# Editing a minibinder against a Planctomycetota carrier domain

A phenylalanine sits in a long loop of the target, beside a helix rich in leucine and other nonpolar residues and flanked by charged side chains. The target is a carrier domain-containing protein from Planctomycetota, possibly a single domain of it. All structures and binding outcomes here were computed, and none was measured.

Target sequence: MTPSIADAVTTTIRSVLRDTGRDGREITPASVLAADIGLDSLDLAQTIVLLERSLGIDPFRSAPTTGSRPPLRTVSDLIAIYTSALNDSLDHS

Starting binder, 93 residues: QSMVDIVIDALIKFNKRQKSPDARFDHLDRDLMRKYLEKIDKETDEKKIEKLAEKLVNKLLKQNGKESKAILKAGKEMKYYIWLIFPLLRWMN

Predicted starting complex, target first:
Amino acid sequence: MTPSIADAVTTTIRSVLRDTGRDGREITPASVLAADIGLDSLDLAQTIVLLERSLGIDPFRSAPTTGSRPPLRTVSDLIAIYTSALNDSLDHS
Amino acid sequence: QSMVDIVIDALIKFNKRQKSPDARFDHLDRDLMRKYLEKIDKETDEKKIEKLAEKLVNKLLKQNGKESKAILKAGKEMKYYIWLIFPLLRWMN
């Protein structure tokens, strides 16, 4: 039982929506977090909390210090942020 | 809408999502929230941000007069969302 980061992100967003009675929405990598799925800032924060629990990494606590940060608009953006954070964790362990 | 306004709305929504009356703040003092969240918005030291968020939540708890296990847990969650939502909103911009 080792879901991919994409599966973890999608499953987590669905659980946040289900807990607030908004299940049944389409979630694809191209889905815009706010406009297509309807996640507000609280919803996204809840998603990140649950992802930290399931993936063991928190990319938002270690904000980039170089002044360049990846976009955070779509589901694929969120997947990429966690994928990059996992790779960085492996490099420094 | 300002970043502080977005966070205030998120905290009000978080409170409405509490399923038990024991976990809900009967009143969320908007002026108090704005005062502390404006300070947090300007602050960059993670330890100072955490302390300001803790002060805000403790004052809200005192104003509500509840000391149930449920509202104390809700207060801890609120403090964590304040900590997370500001960096998240900055990342999204």

The binder met the target through its first and fourth helices. Each step edited the parent, meaning the best design up to that point, and was compared with it.

## 1. L88I

Binder Leu88, in helix 4, packed against the target's Leu44, Ala45, Ile48 and Phe60. L88I left predicted affinity essentially unchanged, and the parent stayed. Isoleucine missed Phe60 but kept the other partners, which apparently sufficed.

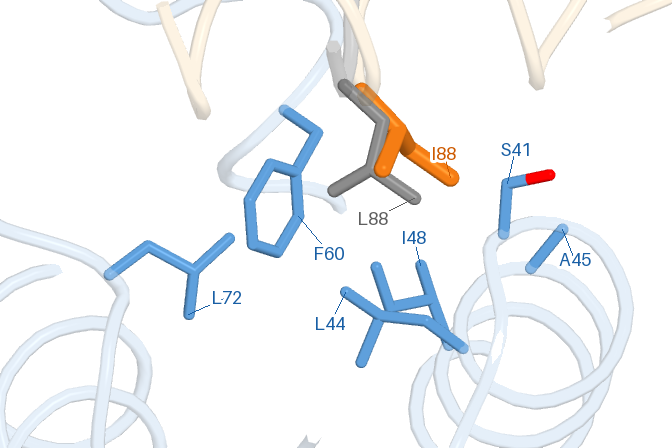
L88I near target Leu44, Ala45, Ile48 and Phe60, with the old side chain gray, the new one orange and target residues blue. Here and below, any dashes link polar atoms that lie close in one sampled model; only those that persist from model to model count as bonds in the text.

## 2. F14W

Binder Phe14, in helix 1, rested on target Leu42. In the predictions, the F14W mutant looked like a step backward and was dropped. It had no reliable pose, so contacts could not explain the loss.

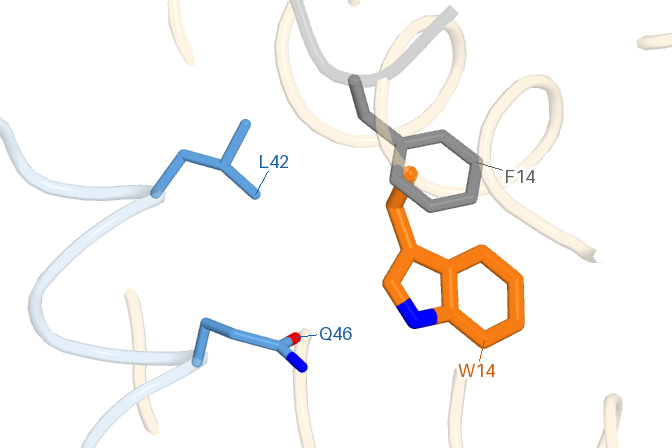
F14W near target Leu42 and Gln46.

## 3. L84I

Binder Leu84, in helix 4, lay against target Ala45 and Ile48. With L84I, the binder was predicted to bind more avidly, and this became the parent. Isoleucine kept both partners and also reached target Arg61, perhaps a small adjustment of fit that suited this particular design.

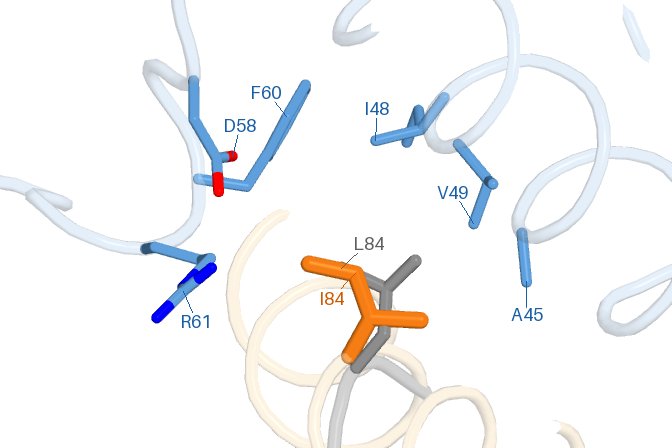
L84I near target Ala45, Ile48 and Arg61.

## 4. K13V, R90Y and W91E

Binder Lys13, in helix 1, formed a salt bridge with target Asp40 and touched Leu42. In helix 4, Arg90 made a backbone hydrogen bond to target Arg69. Trp91 nestled among the target's Phe60, Ala63, Arg69, Pro70, Leu72 and Ile81, with backbone hydrogen bonds involving Arg69 and Pro70.

Against the parent, the variant lost heavily on predicted affinity and was discarded. No dependable pose emerged. Putting a carboxylate in a largely nonpolar pocket was a plausible cause, though the edits were not separated.

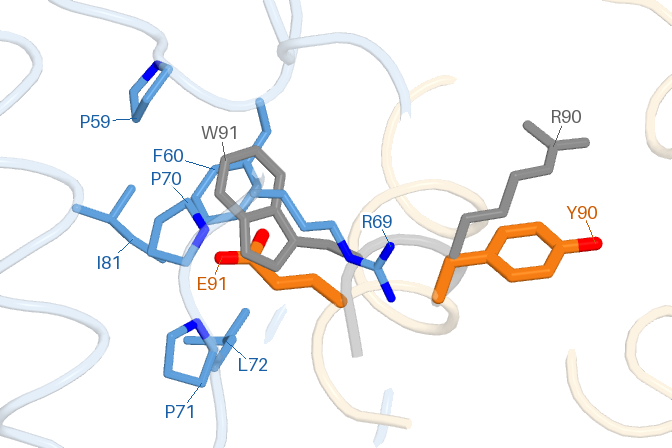
W91E and R90Y, laid onto the parent's pose, near target Phe60, Arg69, Pro70 and Leu72.

## 5. Y81K

Binder Tyr81, in helix 4, covered the target's Leu42, Ala45, Gln46 and Val49. The computed outcome of Y81K was a large loss, and the parent stayed. The complex could not be placed with confidence. A flexible, charged lysine was probably a poor substitute for a broad ring on this mostly nonpolar face.

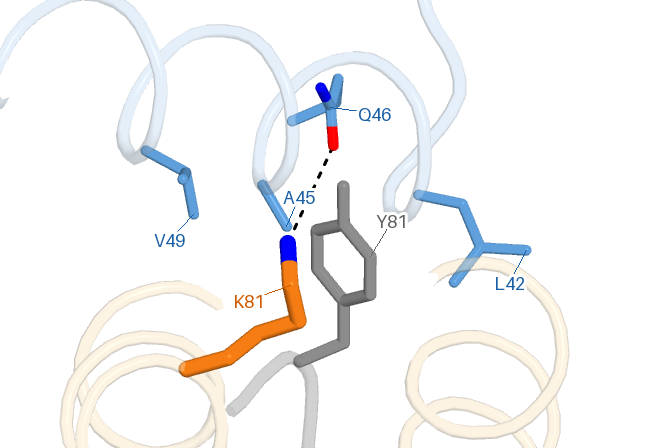
Y81K near target Leu42, Ala45, Gln46 and Val49.

## 6. P87R

Binder Pro87, in helix 4, only grazed target Phe60. P87R raised predicted affinity greatly and was carried forward. Arginine packed on Phe60 and hydrogen-bonded to the target backbone at Phe60 and Ala63. The gain may have come from better reach toward this loop, from removing a proline that strained the helix, or both.

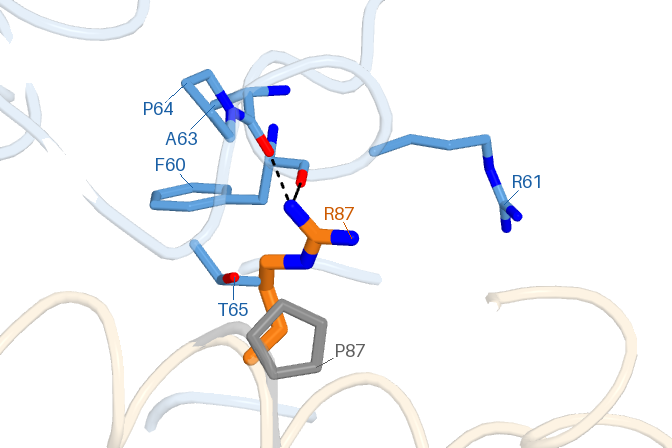
P87R near target Phe60, Arg61 and Ala63.

## 7. R17L, R87Y and R90H

Binder Arg17, in helix 1, formed a salt bridge with target Asp43 and packed on Thr20 and Leu42, close to the like-charged Arg22. Binder Arg87 held the target's Phe60 loop, and Arg90 made its backbone bond to target Arg69.

This mutant looked like a long step backward in the predictions and was dropped. Leu17 merely brushed target Asp19 and Gln46, Tyr87 lay on target Phe60 and Arg69, and His90 had no lasting partner. The pose shifted, taking binder Lys13 and Phe14 off their contacts. Lost polar anchoring likely contributed, and new salt bridges elsewhere did not compensate.

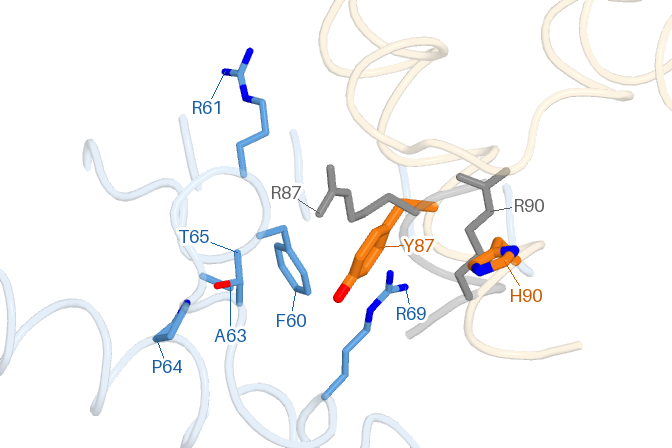
R87Y and R90H near target Phe60, Ala63 and Arg69.

## 8. K35E, I84L and M92Q

Binder Lys35, in helix 2, had no steady contact with the target. Ile84 now touched only target Ala45 and Ile48, while Met92, at the end of helix 4, packed on target Leu44 and Leu72.

With these edits, the binder was expected to bind more avidly, and all were carried forward. Glu35 stayed out of contact, and the restored Leu84 kept the same partners. Gln92 gave up Leu44 but still packed on Leu72 and hydrogen-bonded to its backbone. Binder Ile85 also reached target Leu42. The new bond may have helped, but no edit could be credited alone.

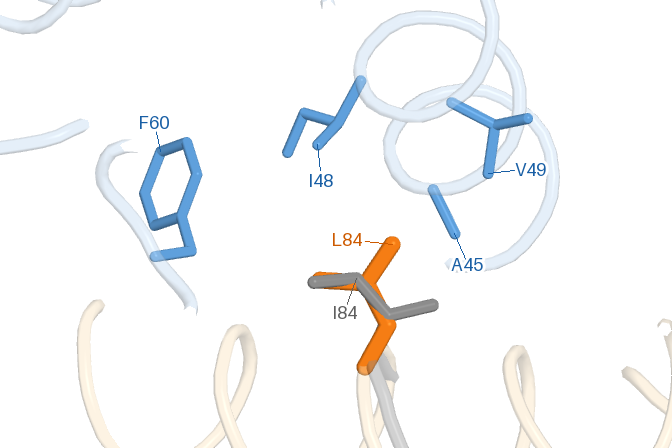
I84L near target Ala45, Ile48 and Val49.

## 9. Y80K

Binder Tyr80, in helix 4, packed on target Val49 and hydrogen-bonded to Asp58. Y80K roughly tied with the parent on predicted affinity and was not kept. Lysine still touched Val49, although the Asp58 bond and some contacts of binder Tyr81 and Ile85 disappeared. Its long aliphatic stem may have supplied enough packing here.

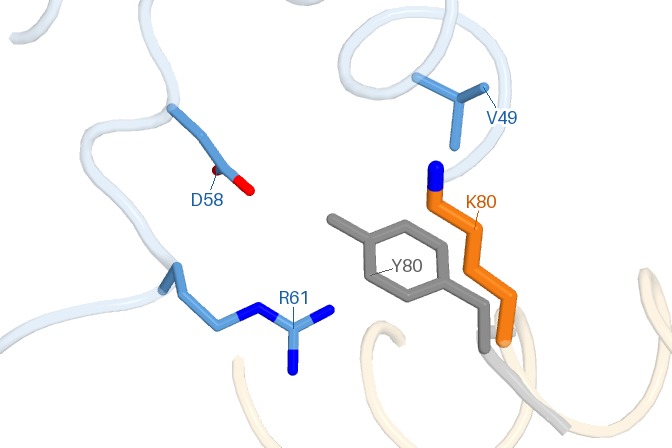
Y80K near target Val49, Asp58 and Arg61.

## 10. K13E, E35D and W91Y

Binder Lys13 paired with target Asp40 and touched Leu42, Glu35 had no steady partner, and Trp91 filled the pocket between target Phe60 and Leu72. The computed outcome was a loss, so the parent stayed.

Tyr91 retained the tryptophan's contacts, and Asp35 remained out of contact. Glu13 kept Leu42 but lost the salt bridge. Placing a negative charge near Asp40 was a likely cost, though a smaller ring at 91 could also have mattered.

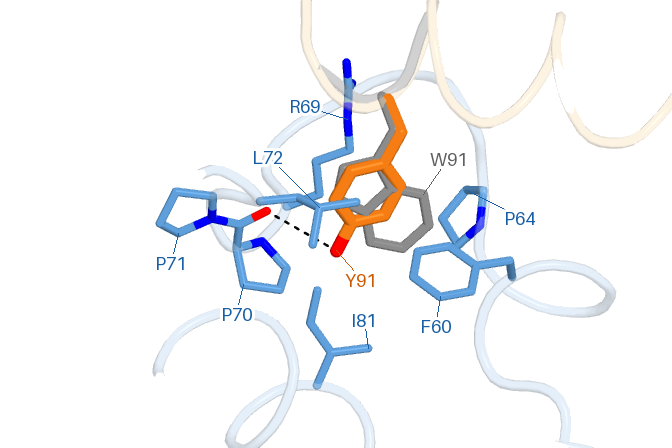
W91Y near target Phe60, Arg69, Pro70, Leu72 and Ile81.

## 11. L88I

In the current parent, binder Leu88 still touched target Leu44, Ala45, Ile48 and Phe60. L88I kept predicted affinity about the same and was not adopted. As in step 1, only Phe60 was lost, suggesting that either branched side chain could cover this patch.

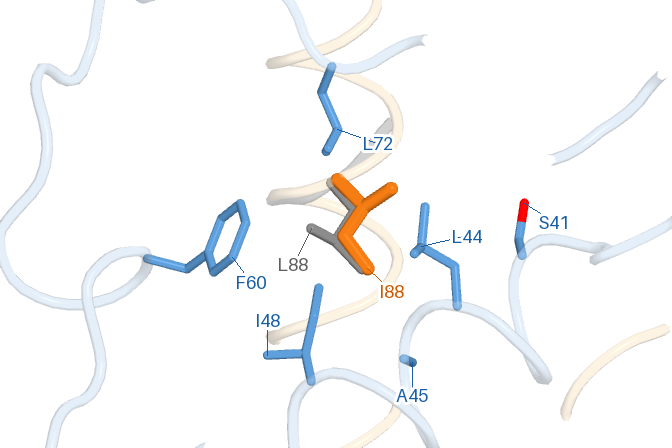
L88I near target Leu44, Ala45, Ile48 and Phe60.

## 12. F14W

Binder Phe14 still leaned on target Leu42. The F14W mutant looked like a wash in the predictions, and the parent stayed. Tryptophan kept Leu42, binder Arg17 replaced Tyr81 in bonding to target Gln46, and binder Ile85 left Leu42. The contrast with step 2 suggested that tolerance for the larger ring depended on the rest of the binder.

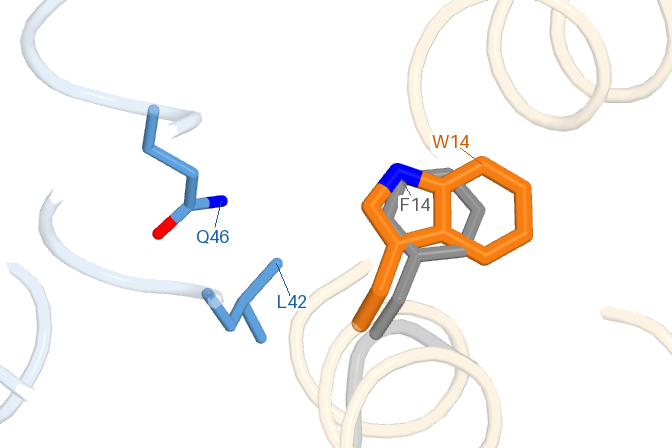
F14W near target Leu42 and Gln46.

## 13. L84I, I85L and L88A

These binder residues lined helix 4. Leu84 touched target Ala45 and Ile48, Ile85 touched Ser41, Leu42 and Ala45, and Leu88 covered Leu44, Ala45, Ile48 and Phe60.

With the edits, the binder was predicted to bind less avidly, and they were discarded. Ile84 kept its partners, Leu85 lost target Leu42, and Ala88 scarcely reached the target. A gap left by the small alanine was the likeliest explanation, although it was not tested alone.

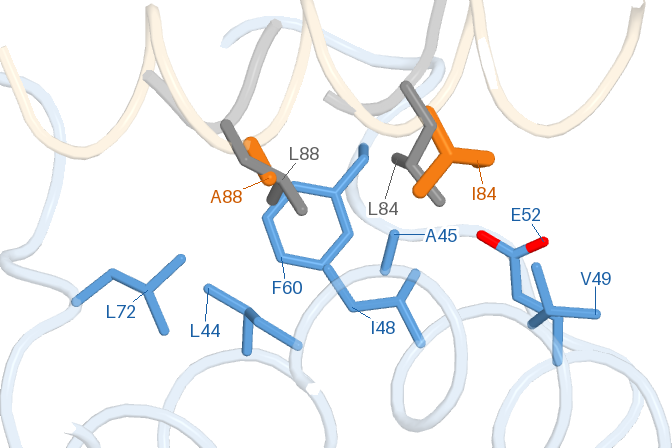
L88A and L84I near target Leu44, Ala45, Ile48 and Phe60.

## 14. R90K

Binder Arg90 engaged target Arg69 through a backbone hydrogen bond. Against the parent, R90K tied on predicted affinity and was not kept. Lysine preserved both the bond and the charge, and the side chain's exact shape seemed to matter little.

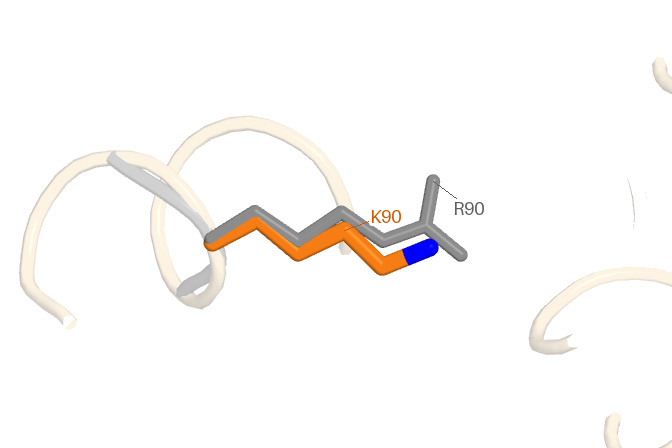
R90K, with no target residue near enough to draw.

## 15. A74T, L88I and W91Y

Binder Ala74, in helix 4, had no steady partner. Leu88 sat on the target's nonpolar patch around Ile48, and Trp91 occupied the pocket reaching to target Ile81. The predicted outcome for engagement was a loss, and the parent stayed.

Thr74 made no lasting contact, and Ile88 again missed target Phe60. Tyr91 lost target Ile81 and the bond to Pro70's backbone. Since L88I alone was neutral, suspicion fell on the smaller ring, though A74T or the combination could have contributed.

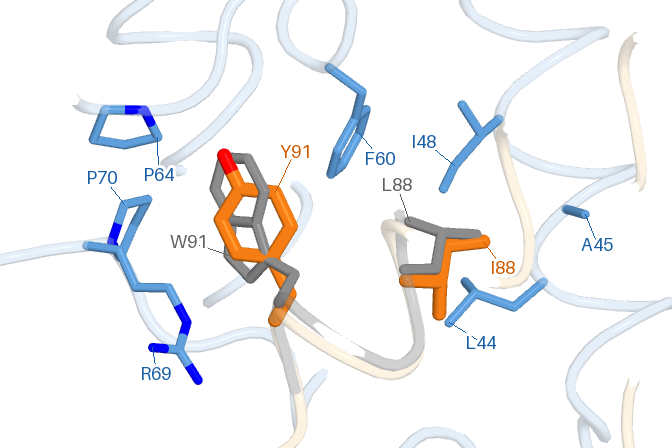
W91Y and L88I near target Ile48, Phe60, Arg69 and Pro70.

## 16. R17L, Q92L and N93W

Binder Arg17 paired with target Asp43 and packed on Thr20 and Leu42. Gln92 packed on and bonded to target Leu72, while the terminal Asn93 grazed target Arg69. Together, the edits lowered predicted affinity sharply and were dropped.

Leu17 only skimmed Leu42, Leu92 kept its packing without the bond, and Trp93 added little. Binder Lys13 picked up Asp43, but Trp91 lost target Ile81. Removing polar anchors at both ends of the interface probably hurt.

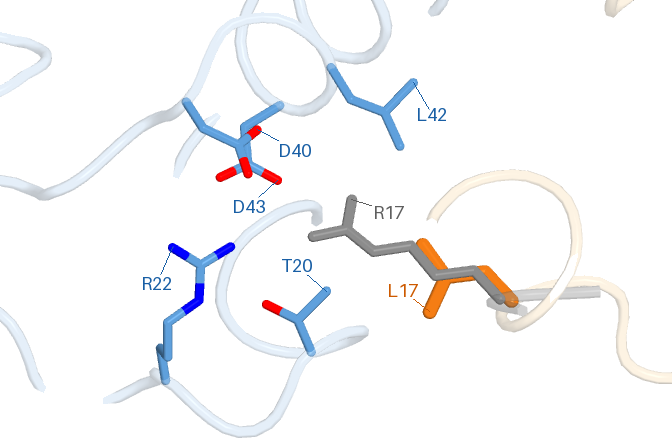
R17L near target Thr20, Arg22, Leu42 and Asp43.

## 17. R87L

Binder Arg87 packed on target Phe60 and now bonded to the backbone of Phe60 and Ser62. The R87L mutant looked about even in the predictions, so the parent stayed. Leucine kept the packing without those bonds, and binder Tyr80 gained a hydrogen bond to target Glu52. This suggested that step 6 owed more to packing or proline removal than to arginine's hydrogen bonds.

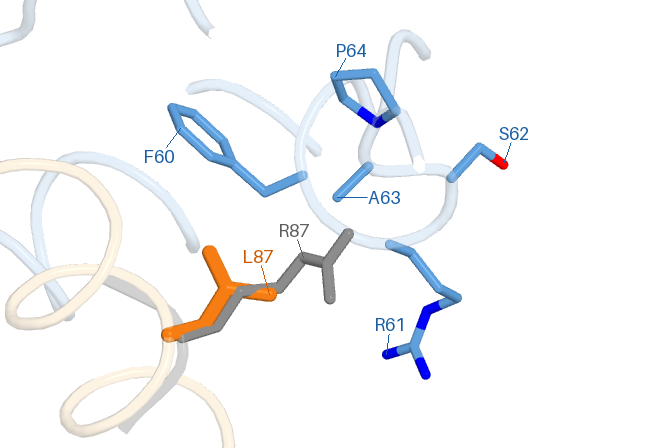
R87L near target Phe60, Arg61 and Ser62.

## 18. K13F, R17Y and R87Y

Binder Lys13 and Arg17 formed salt bridges with target Asp40 and Asp43, respectively, and Arg87 held the target's Phe60 loop. With these edits, the binder was expected to bind far less avidly, and they were discarded.

Phe13 had no steady partner, Tyr17 lay on target Asp19, and Tyr87 kept only packing on Phe60. Binder Phe14 and Tyr81 left target Leu42, and binder Leu88 left Phe60. Uncharged rings could not replace the salt bridges, which probably helped align helix 1.

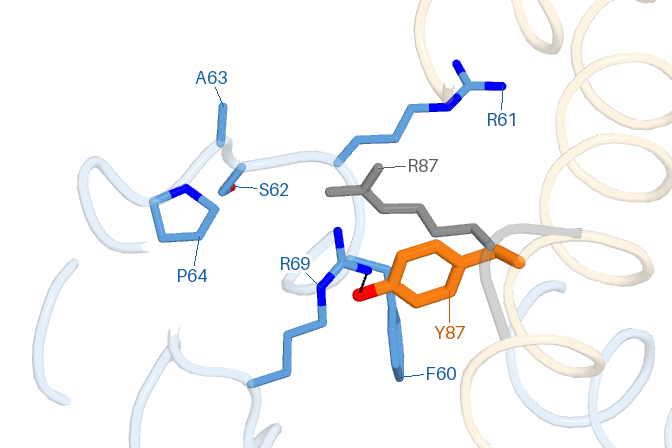
R87Y near target Phe60, Ser62 and Arg69.

## 19. K13L, R87N and W91F

Binder Lys13 paired with target Asp40, Arg87 engaged target Phe60 and Ser62, and Trp91 filled the pocket beside target Leu72. Against the parent, the variant lost badly on predicted affinity and was not kept.

The pose moved, Leu13 and Asn87 had no lasting contacts, and Phe91 just brushed target Arg69. Weakening several attachment points at once likely displaced the binder, leaving each edit's share unknown.

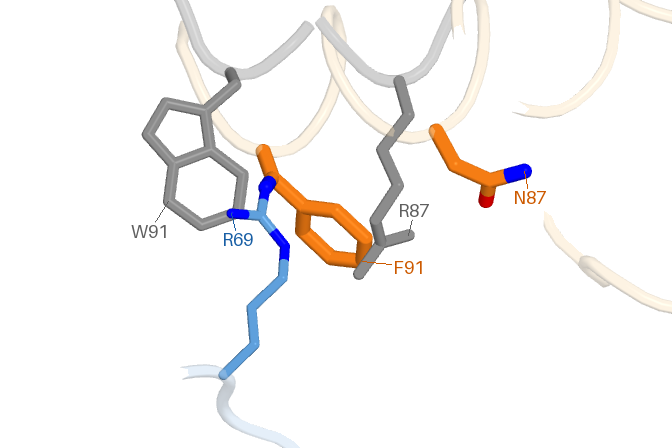
W91F and R87N near target Arg69, with the parent laid onto the new pose.

## The best design and what the target wants

The best design came from step 8 and differed from the start by K35E, P87R and M92Q. It was predicted to bind far better than the start, with a confidently modelled interface.

Final binder: QSMVDIVIDALIKFNKRQKSPDARFDHLDRDLMREYLEKIDKETDEKKIEKLAEKLVNKLLKQNGKESKAILKAGKEMKYYIWLIFRLLRWQN

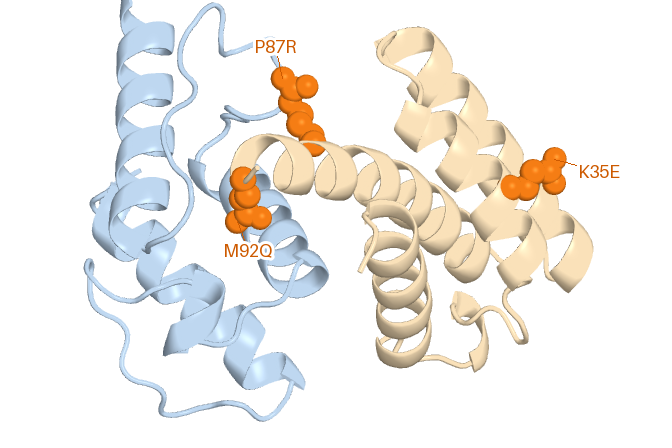
The final complex, with the target pale blue, the binder pale orange and side chains that differ from the start as orange spheres.

The predictions favored a nonpolar face on binder helix 4 against the target's Leu42 to Val49 stretch. That meant tyrosine at 81, leucine or isoleucine at 84 and 88, and isoleucine at 85. Position 87 did well with arginine or leucine reaching target Phe60. Tryptophan was favored at 91, in the pocket lined by target Phe60, Pro70, Leu72 and Ile81, with Gln92 beside it bonding to the target backbone.

On helix 1, the predictions favored positive side chains at 13 and 17, facing target Asp40 and Asp43, and phenylalanine at 14 on target Leu42. Binder positions 80 and 90 tolerated lysine.

Single edits argued against lysine at 81 and proline at 87, and tryptophan at 14 never helped. Combined edits, which were weaker evidence for any one position, argued against alanine at 88, replacing Trp91, and removing the positive charge at 13 or 17.